Engineer: The target is small ribosomal subunit protein uS11 from a Patescibacteria bacterium. Its site mixes hydrophobic strand residues, a lysine-bearing helix and loops rich in glycine and serine. How can an antibody Fv satisfy such different surfaces at once?

The target sequence is: MSPISKSKPSTTKITRTIPRGRIYITATFNNTIVSITDEKGNVVCWSSTGGSGFSGSRKSSPYAATVTVENAINKAKAYGMHEMELFLKGPGPGRDAALRVLRAQKIHVPMIADLTPVPHNGTKPRKQKHNR

The starting Fv is: VH: DVQLQESGPSLVKPSQTLSLTCSVTGDDVLNFLWSWIRKFPGNRLEYMGFVFNEPLKNYNPSLKSRISITRDTSKNQYYLDLNSVTTEDTATYYCANAQLDYWGQGTLVTVSA VL: DIVLTQSPATLSVTPGNSVSLSCRASQSVSDYLHWYQQKSHESPRLLIKYVSQRFSGIPSRFSGSGSGTDFTLSINSVETEDFGMYFCQQDLILPLTFGGGTKLEIK

Computed backbone of the complex, before any changes:
């Protein structure tokens, strides 16, 4: 892609296009945090359960996690993103919510990796990419 | 309820590192993305950056080579380090969550010889 | 960076009258535009999220409107406690940016 950057301020201008990126879902007991990056890992947008208007015990609900993932993906659409490698960390309901939302939004997910620390034997291996 | 409190020196000499602490009560520091914002004389606000863990961080490019935000989960605190300060870094510094709906009281830091 | 331009810089009003504060973005921020109030010697306080959604505890005299690049904060029947600084802020494109502020003061 040709390097297209911001030029003069205006009400309408060409925005940076990032067709492929990474989505990181960190699912704690009290929060779901979603970060979306370019292919190099630079954060371009994010969302969290608190930032989506949820408080108290509702922060851990499957519905709150779903809204949080949707908010982040909607921001990523401003960059034209339609493909994301998925990185999951933590045991909360945000894991299943993320998969459902990505499928419903028709985002192509070529790779899923679980980054949850293993407190016992071994480290979970990273899945191979589908495209060779 | 979540409460944030900034602490650190009110006076820093040029070329030194400005170091501030944000103490969080009422929630676990791991449950939010935590950020620093500063307000210059003349009421201009600047978002400095946030951190959660690597790679989940973002620093304002205007500060990228000088800024570091770190945390200590055992103390429920996070920190700002700003290197090589000048008088232009004189501002009121706020800690806040990344969504900016919880803010600390702010602490004025003056950079002067 | 997205520049948010607020106008007017200062707005003098007699309590009881209504006012509108403008925020214009250098490019579309969709509906990811938020409003803050800062009174003297206090930290910023969130008033409105996502253009028009009042935050918890914010009086109904505060309302927001707009989309894309042009946004307005309206205060119906200004009260004496409303004087201070007002900032708009966008969180669509990093880095997050704030407007230059509008000072609301007693006439």
């Amino acid at each position: 892609m040709s390097p297209i950057s911001k030029s003069k301020p205006s009400t309408t201008k060409i925005t940076r296009t990032i067709p492929r990126g990474r989505i990181y879902i960190t699912a704690t007991f009290n929060n779901t945090i979603v970060s979306i990056t370019d292919e190099k890992g630079n954060v371009v947008c994010w969302s969290s359960t608190g930032g989506s208007g949820f408080s108290g015990s509702r922060k851990s609900s499957p519905y709150a996690a779903t809204v949080t993932v949707e908010n982040a993906i909607n921001k990523a659409k401003a960059y034209g993103m339609h493909e994301m490698e998925l990185f999951l960390k933590g045991p909360g309901p945000g894991r299943d919510a993320a998969l459902r939302v990505l499928r419903a939004q028709k985002i192509h997910v070529p790779m899923i990796a679980d980054l949850t620390p293993v407190p016992h034997n071994g480290t979970k291996p990273r899945k191979q990419k589908h495209n060779r | 309820d979540v409460q944030l409190q900034e602490s650190g020196p009110s006076l820093v000499k040029p070329s030194q590192t400005l170091s501030l602490t944000c103490s969080v009560t009422g929630d676990d520091v791991l449950n939010f993305l935590w950020s620093w914002i500063r307000k210059f004389p003349g009421n201009r606000l600047e978002y400095m950056g946030f951190v959660f863990n690597e790679p989940l961080k973002n620093y304002n490019p205007s500060l990228k080579s000088r800024i570091s935000i770190t945390r200590d989960t055992s103390k429920n605190q996070y920190y700002l380090d700003l290197n090589s300060v000048t008088t232009e870094d004189t501002a009121t510094y706020y800690c806040a969550n990344a969504q900016l709906d919880y803010w600390g009281q702010g602490t004025l830091v003056t950079v002067s010889a | 960076d997205i520049v948010l331009t607020q106008s007017p810089a200062t707005l003098s009003v007699t309590p009881g009258n209504s006012v509108s504060l403008s925020c214009r973005a250098s490019q579309s921020v969709s509906d990811y535009l938020h409003w803050y109030q800062q009174k003297s010697h206090e930290s910023p306080r969130l008033l409105i999220k996502y253009v028009s959604q009042r935050f918890s505890g914010i009086p109904s005299r505060f309302s927001g409107s707009g989309s894309g690049t042009d946004f307005t904060l309206s205060i119906n029947s200004v009260e004496t406690e409303d004087f201070g600084m007002y900032f708009c802020q966008q969180d669509l494109i990093l880095p997050l940016t704030f407007g230059g502020g509008t000072k609301l003061e007693i006439k």

Analyst: All structures and binding effects here are computed predictions, not measurements. HC and LC mark the binder's heavy and light chains, each numbered sequentially, and residues without those marks belong to the target. The template is the best design so far.

Engineer: What happens with HC A98->F in CDR-H3 and LC L94->W in CDR-L3?

Analyst: The candidate is far inferior by the score. In the template, HC A98 rests against W46, and LC L94 against V43, V44 and W46. The variant cannot be placed reliably. Crowding around W46 is plausible, but either edit could be responsible.

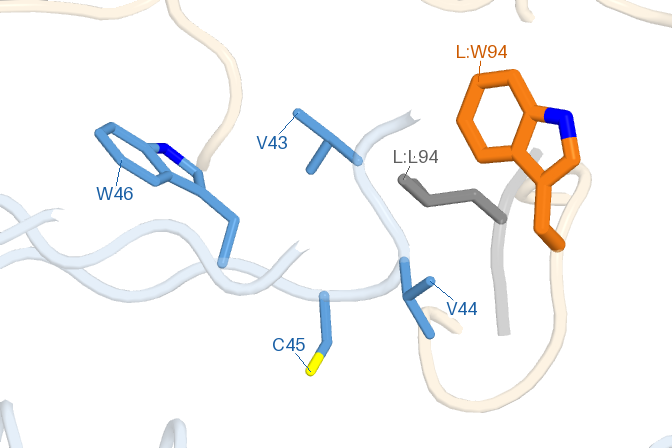
LC L94->W beside target V43, V44, C45 and W46, with the old side chain gray, the new one orange and the target blue. Here and below, any dashes link polar atoms that lie close in one sampled model; the text counts only contacts that most of the models share.

Engineer: And HC Q99->L, in CDR-H3?

Analyst: It is predicted to destabilize the complex greatly. The glutamine hydrogen-bonds to S48 and lies against G51. Leucine's side chain cannot make that bond, and no dependable binding geometry emerges, suggesting this spot prefers a polar group.

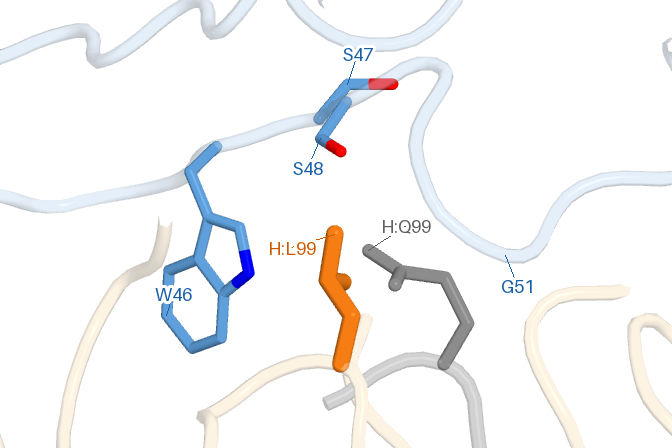
HC Q99->L near target W46, S47, S48 and G51.

Engineer: How does LC D91->S in CDR-L3 fare?

Analyst: By the score, it is far inferior. The aspartate forms a salt bridge with K75 on the helix. Serine is shorter and neutral, and the variant's placement becomes uncertain, so that charge pair probably anchors the binder.

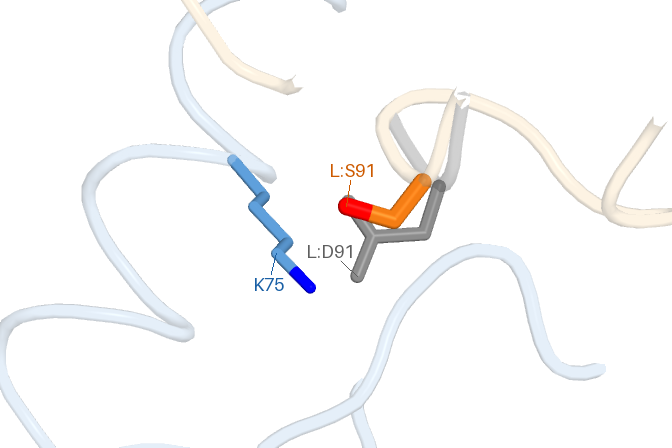
LC D91->S, laid onto the earlier design's pose, beside target K75.

Engineer: What about HC F52->L, in CDR-H2?

Analyst: The score is essentially unchanged, so the template stays. Phenylalanine covers T26 and I33, whereas leucine reaches only I33. Meanwhile, LC D91 gains a backbone hydrogen bond to K75. A smaller hydrophobic group seems adequate here.

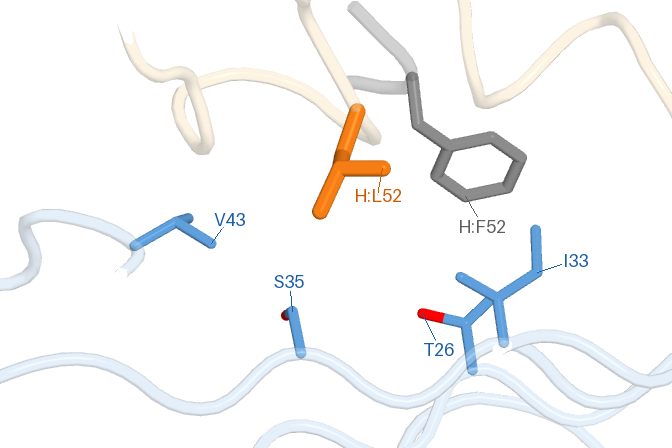
HC F52->L among target T26, I33, S35 and V43.

Engineer: Suppose we combine HC L30->I and HC F32->L in CDR-H1, HC K57->H in CDR-H2 and LC Y50->F in CDR-L2?

Analyst: Together they are predicted to destabilize the complex. The original residues only graze the target: HC L30 at I33, HC F32 at N31 and K59, HC K57 at V43, and LC Y50 at G51. Such faint contacts do not explain why the variant lacks a reliable pose.

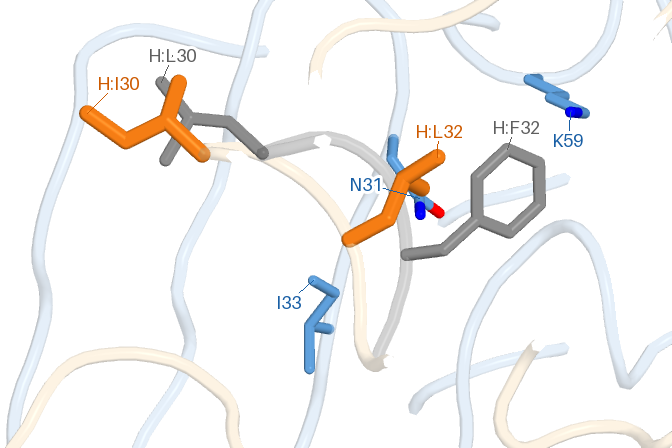
HC F32->L and HC L30->I, laid onto the earlier design's pose, near target N31, I33 and K59.

Engineer: What does LC Y32->F in CDR-L1 do?

Analyst: This candidate is superior by the score and becomes the template. Tyrosine lies against K75, while phenylalanine meets both K75 and N74. Removing the hydroxyl may let the ring settle more closely along the helix.

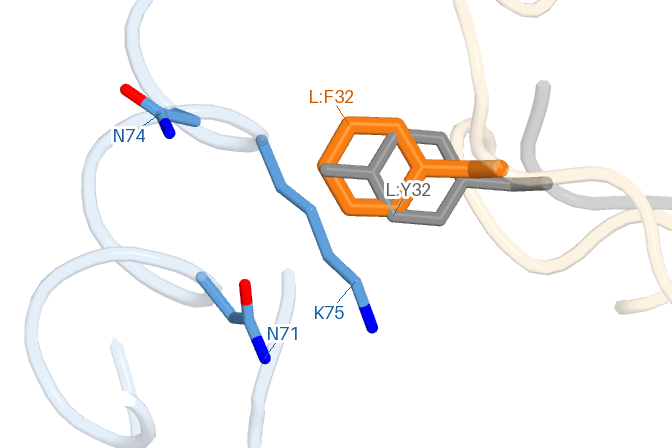
LC Y32->F beside target N71, N74 and K75.

Engineer: How about HC N31->D in CDR-H1, HC Q99->E and LC I93->M in CDR-L3?

Analyst: The combination is predicted to stabilize the complex, and all three carry forward. In the current template, HC Q99 touches W46 and G51 without its earlier bond to S48. Glutamate restores that bond and contacts G50 and G51. LC M93, longer and more flexible than isoleucine, extends the contact from Y79 to A78 and T15, and LC D91 adds a backbone bond to K75.

There are costs: HC D31 loses a backbone bond to target N31, and LC Q27 loses its bond to T15. No single edit can take the credit.

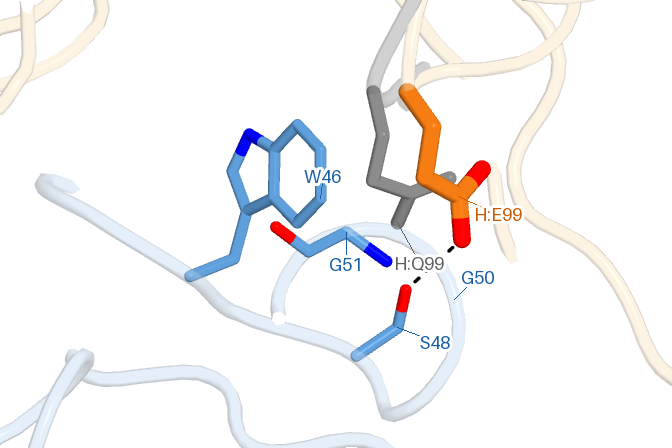
HC Q99->E near target W46, S48, G50 and G51.

Engineer: What follows from LC F32->N with LC D91->L?

Analyst: A large destabilization is predicted. The template's ring spans N71, N74 and K75, while the aspartate holds K75 through a salt bridge and a backbone bond. Ring and charge both disappear, and no trustworthy pose remains. That fits the serine result at LC 91, though it leaves the ring's share unknown.

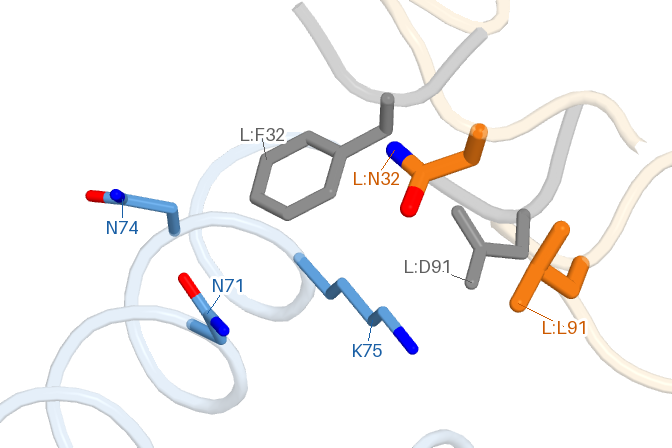
LC F32->N and LC D91->L beside target N71, N74 and K75.

Engineer: And HC E99->Q with LC L96->P in CDR-L3?

Analyst: The score rates this pair inferior. Glutamine keeps the S48 bond and the glycine contacts, and also touches W46, but HC F50 loses contact with V43. Neither residue at LC 96 steadily meets the target. The lost charge or proline's constraint on the loop could matter, but the contacts do not settle it.

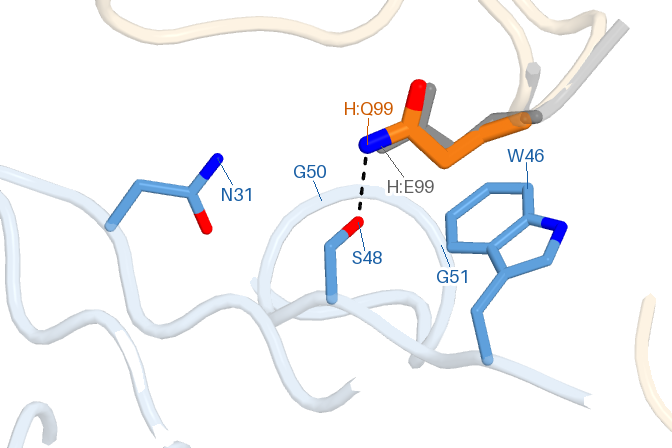
HC E99->Q near target N31, W46, S48, G50 and G51.

Engineer: What if HC K57->W accompanies LC L94->W?

Analyst: The candidate scores about level with the template and is not adopted. HC 57 only brushes V43 either way. LC W94 trades V43 for W46, keeps V44 and adds a backbone bond to Y79, while LC D91 loses its backbone bond to K75. Since tryptophan fits here, HC A98->F looks the likelier culprit in the first candidate, although the template has changed since.

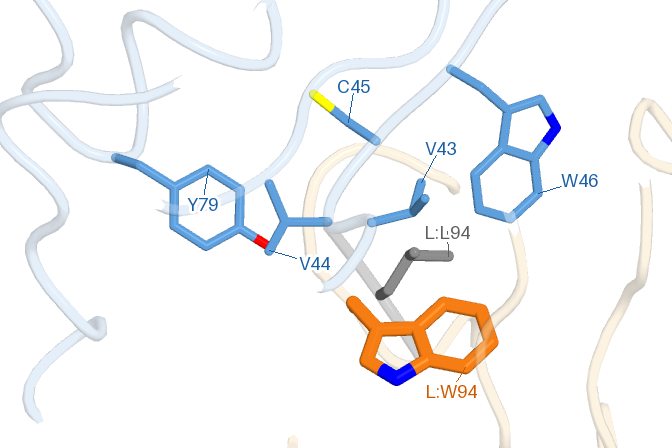
LC L94->W among target V43, V44, C45, W46 and Y79.

Engineer: Consider HC F50->Y in CDR-H2, with HC K57->H, LC D91->F and LC M93->E.

Analyst: That set is far inferior by the score. In the template, HC F50 covers V43 and W46, HC K57 skims V43, LC D91 pairs with K75, and LC M93 lies along T15, A78 and Y79. The variant has no dependable placement. Losing the salt bridge is again suspect, but putting a charge against a largely nonpolar patch could also hurt.

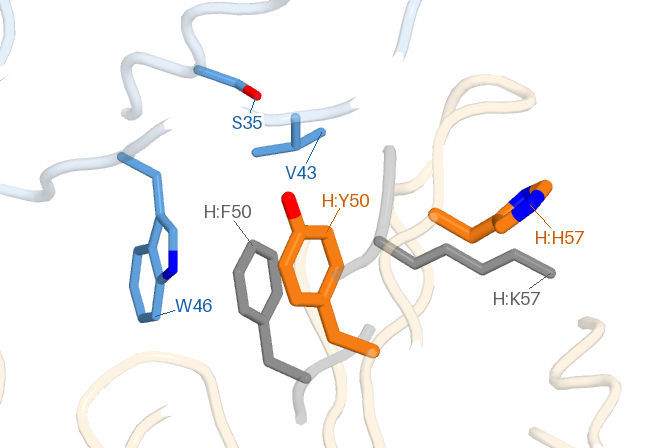
HC F50->Y and HC K57->H near target S35, V43 and W46.

Engineer: Where do HC F50->W and HC E99->V leave us?

Analyst: They are predicted to destabilize the complex. Tryptophan keeps the V43 and W46 contacts, while valine touches W46, G50 and G51 but loses the S48 bond. The binder shifts, adding a bond from HC D31 to N30 and a contact between LC K49 and G51. As with leucine, a nonpolar HC 99 may be the problem, though it is not isolated here.

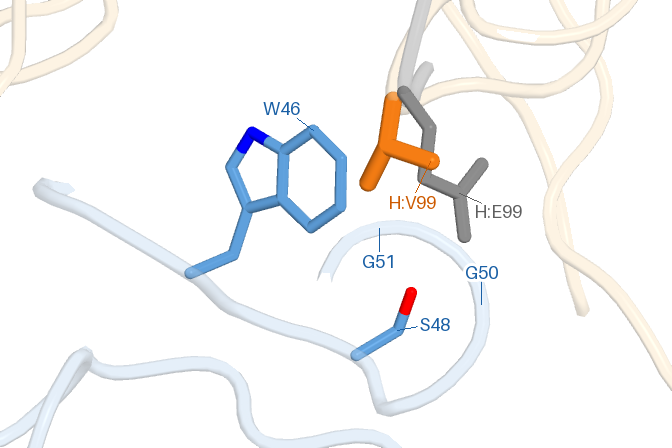
HC E99->V near target W46, S48, G50 and G51.

Engineer: What about HC A98->G with LC S30->K in CDR-L1?

Analyst: By the score this pair is superior, making it the new template. Serine has no steady target contact, whereas the longer lysine hydrogen-bonds to the backbone and side chain of N74. Glycine gives up most of alanine's contact with W46, and the pose shifts. Added reach, extra room or both may help.

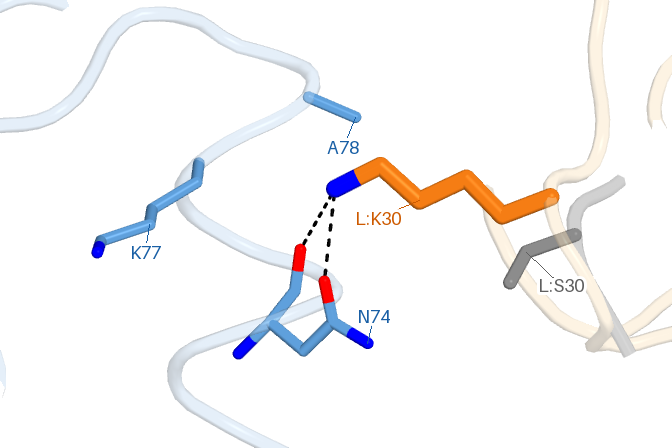
LC S30->K beside target N74, K77 and A78.

Engineer: And HC L33->A in CDR-H1, HC P55->T and HC L56->T in CDR-H2, and LC L92->V in CDR-L3?

Analyst: These are predicted to stabilize the complex and are kept. HC A33 retains W46 but releases I33. HC T56 only grazes S35, where leucine meets S35 and V43, and HC 55 has no steady contact either way. LC V92 keeps K75 but leaves A78.

As the binder shifts, HC D31 bonds to T28, HC F52 reaches T28 and HC D101 meets G51, although LC K30 loses its bond to the N74 side chain. Smaller side chains may let neighbouring residues seat better, but their separate effects are unknown.

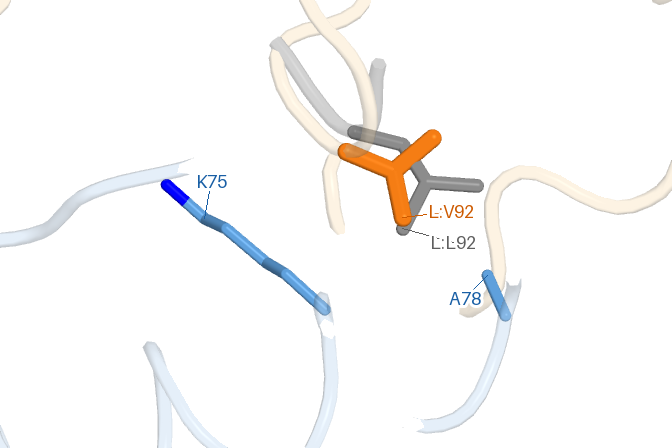
LC L92->V beside target K75 and A78.

Engineer: Which design is best overall?

Analyst: That last candidate, which is far superior to the start by the score and has a confidently predicted interface. Its sequence is: VH: DVQLQESGPSLVKPSQTLSLTCSVTGDDVLDFAWSWIRKFPGNRLEYMGFVFNETTKNYNPSLKSRISITRDTSKNQYYLDLNSVTTEDTATYYCANGELDYWGQGTLVTVSA VL: DIVLTQSPATLSVTPGNSVSLSCRASQSVKDFLHWYQQKSHESPRLLIKYVSQRFSGIPSRFSGSGSGTDFTLSINSVETEDFGMYFCQQDVMLPLTFGGGTKLEIK

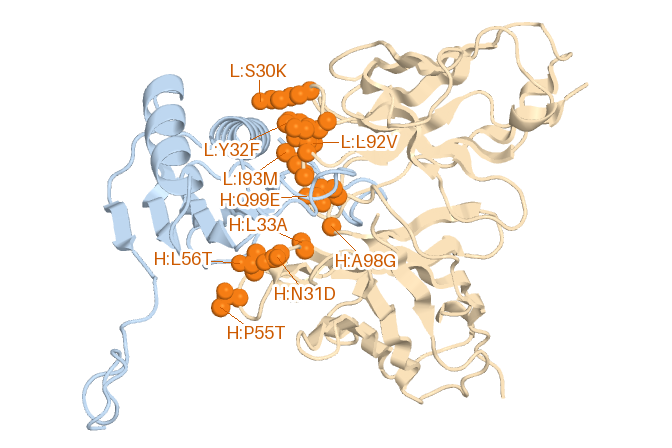
The whole final complex, with the target pale blue, the binder pale orange and side chains that differ from the start as orange spheres.

Engineer: So what does this target want from a binder?

Analyst: On the helix, the predictions favor aspartate at LC 91 to pair with K75, with phenylalanine beside it at LC 32. In the best design, LC K30 also reaches the N74 backbone and LC M93 covers A78 and Y79.

On the strands, they favor hydrophobic cover: HC F50 and LC L94 around W46, and phenylalanine or leucine at HC 52 against I33. The loops and nearby strand residues suit hydrogen-bonding groups, with HC E99 at S48 and HC D31 at T28 and N30.

They disfavor removing the LC 91 charge or making HC 99 nonpolar. More tentatively, since these edits come in groups, they favor small residues over added bulk at HC 33, HC 56, HC 98 and LC 92.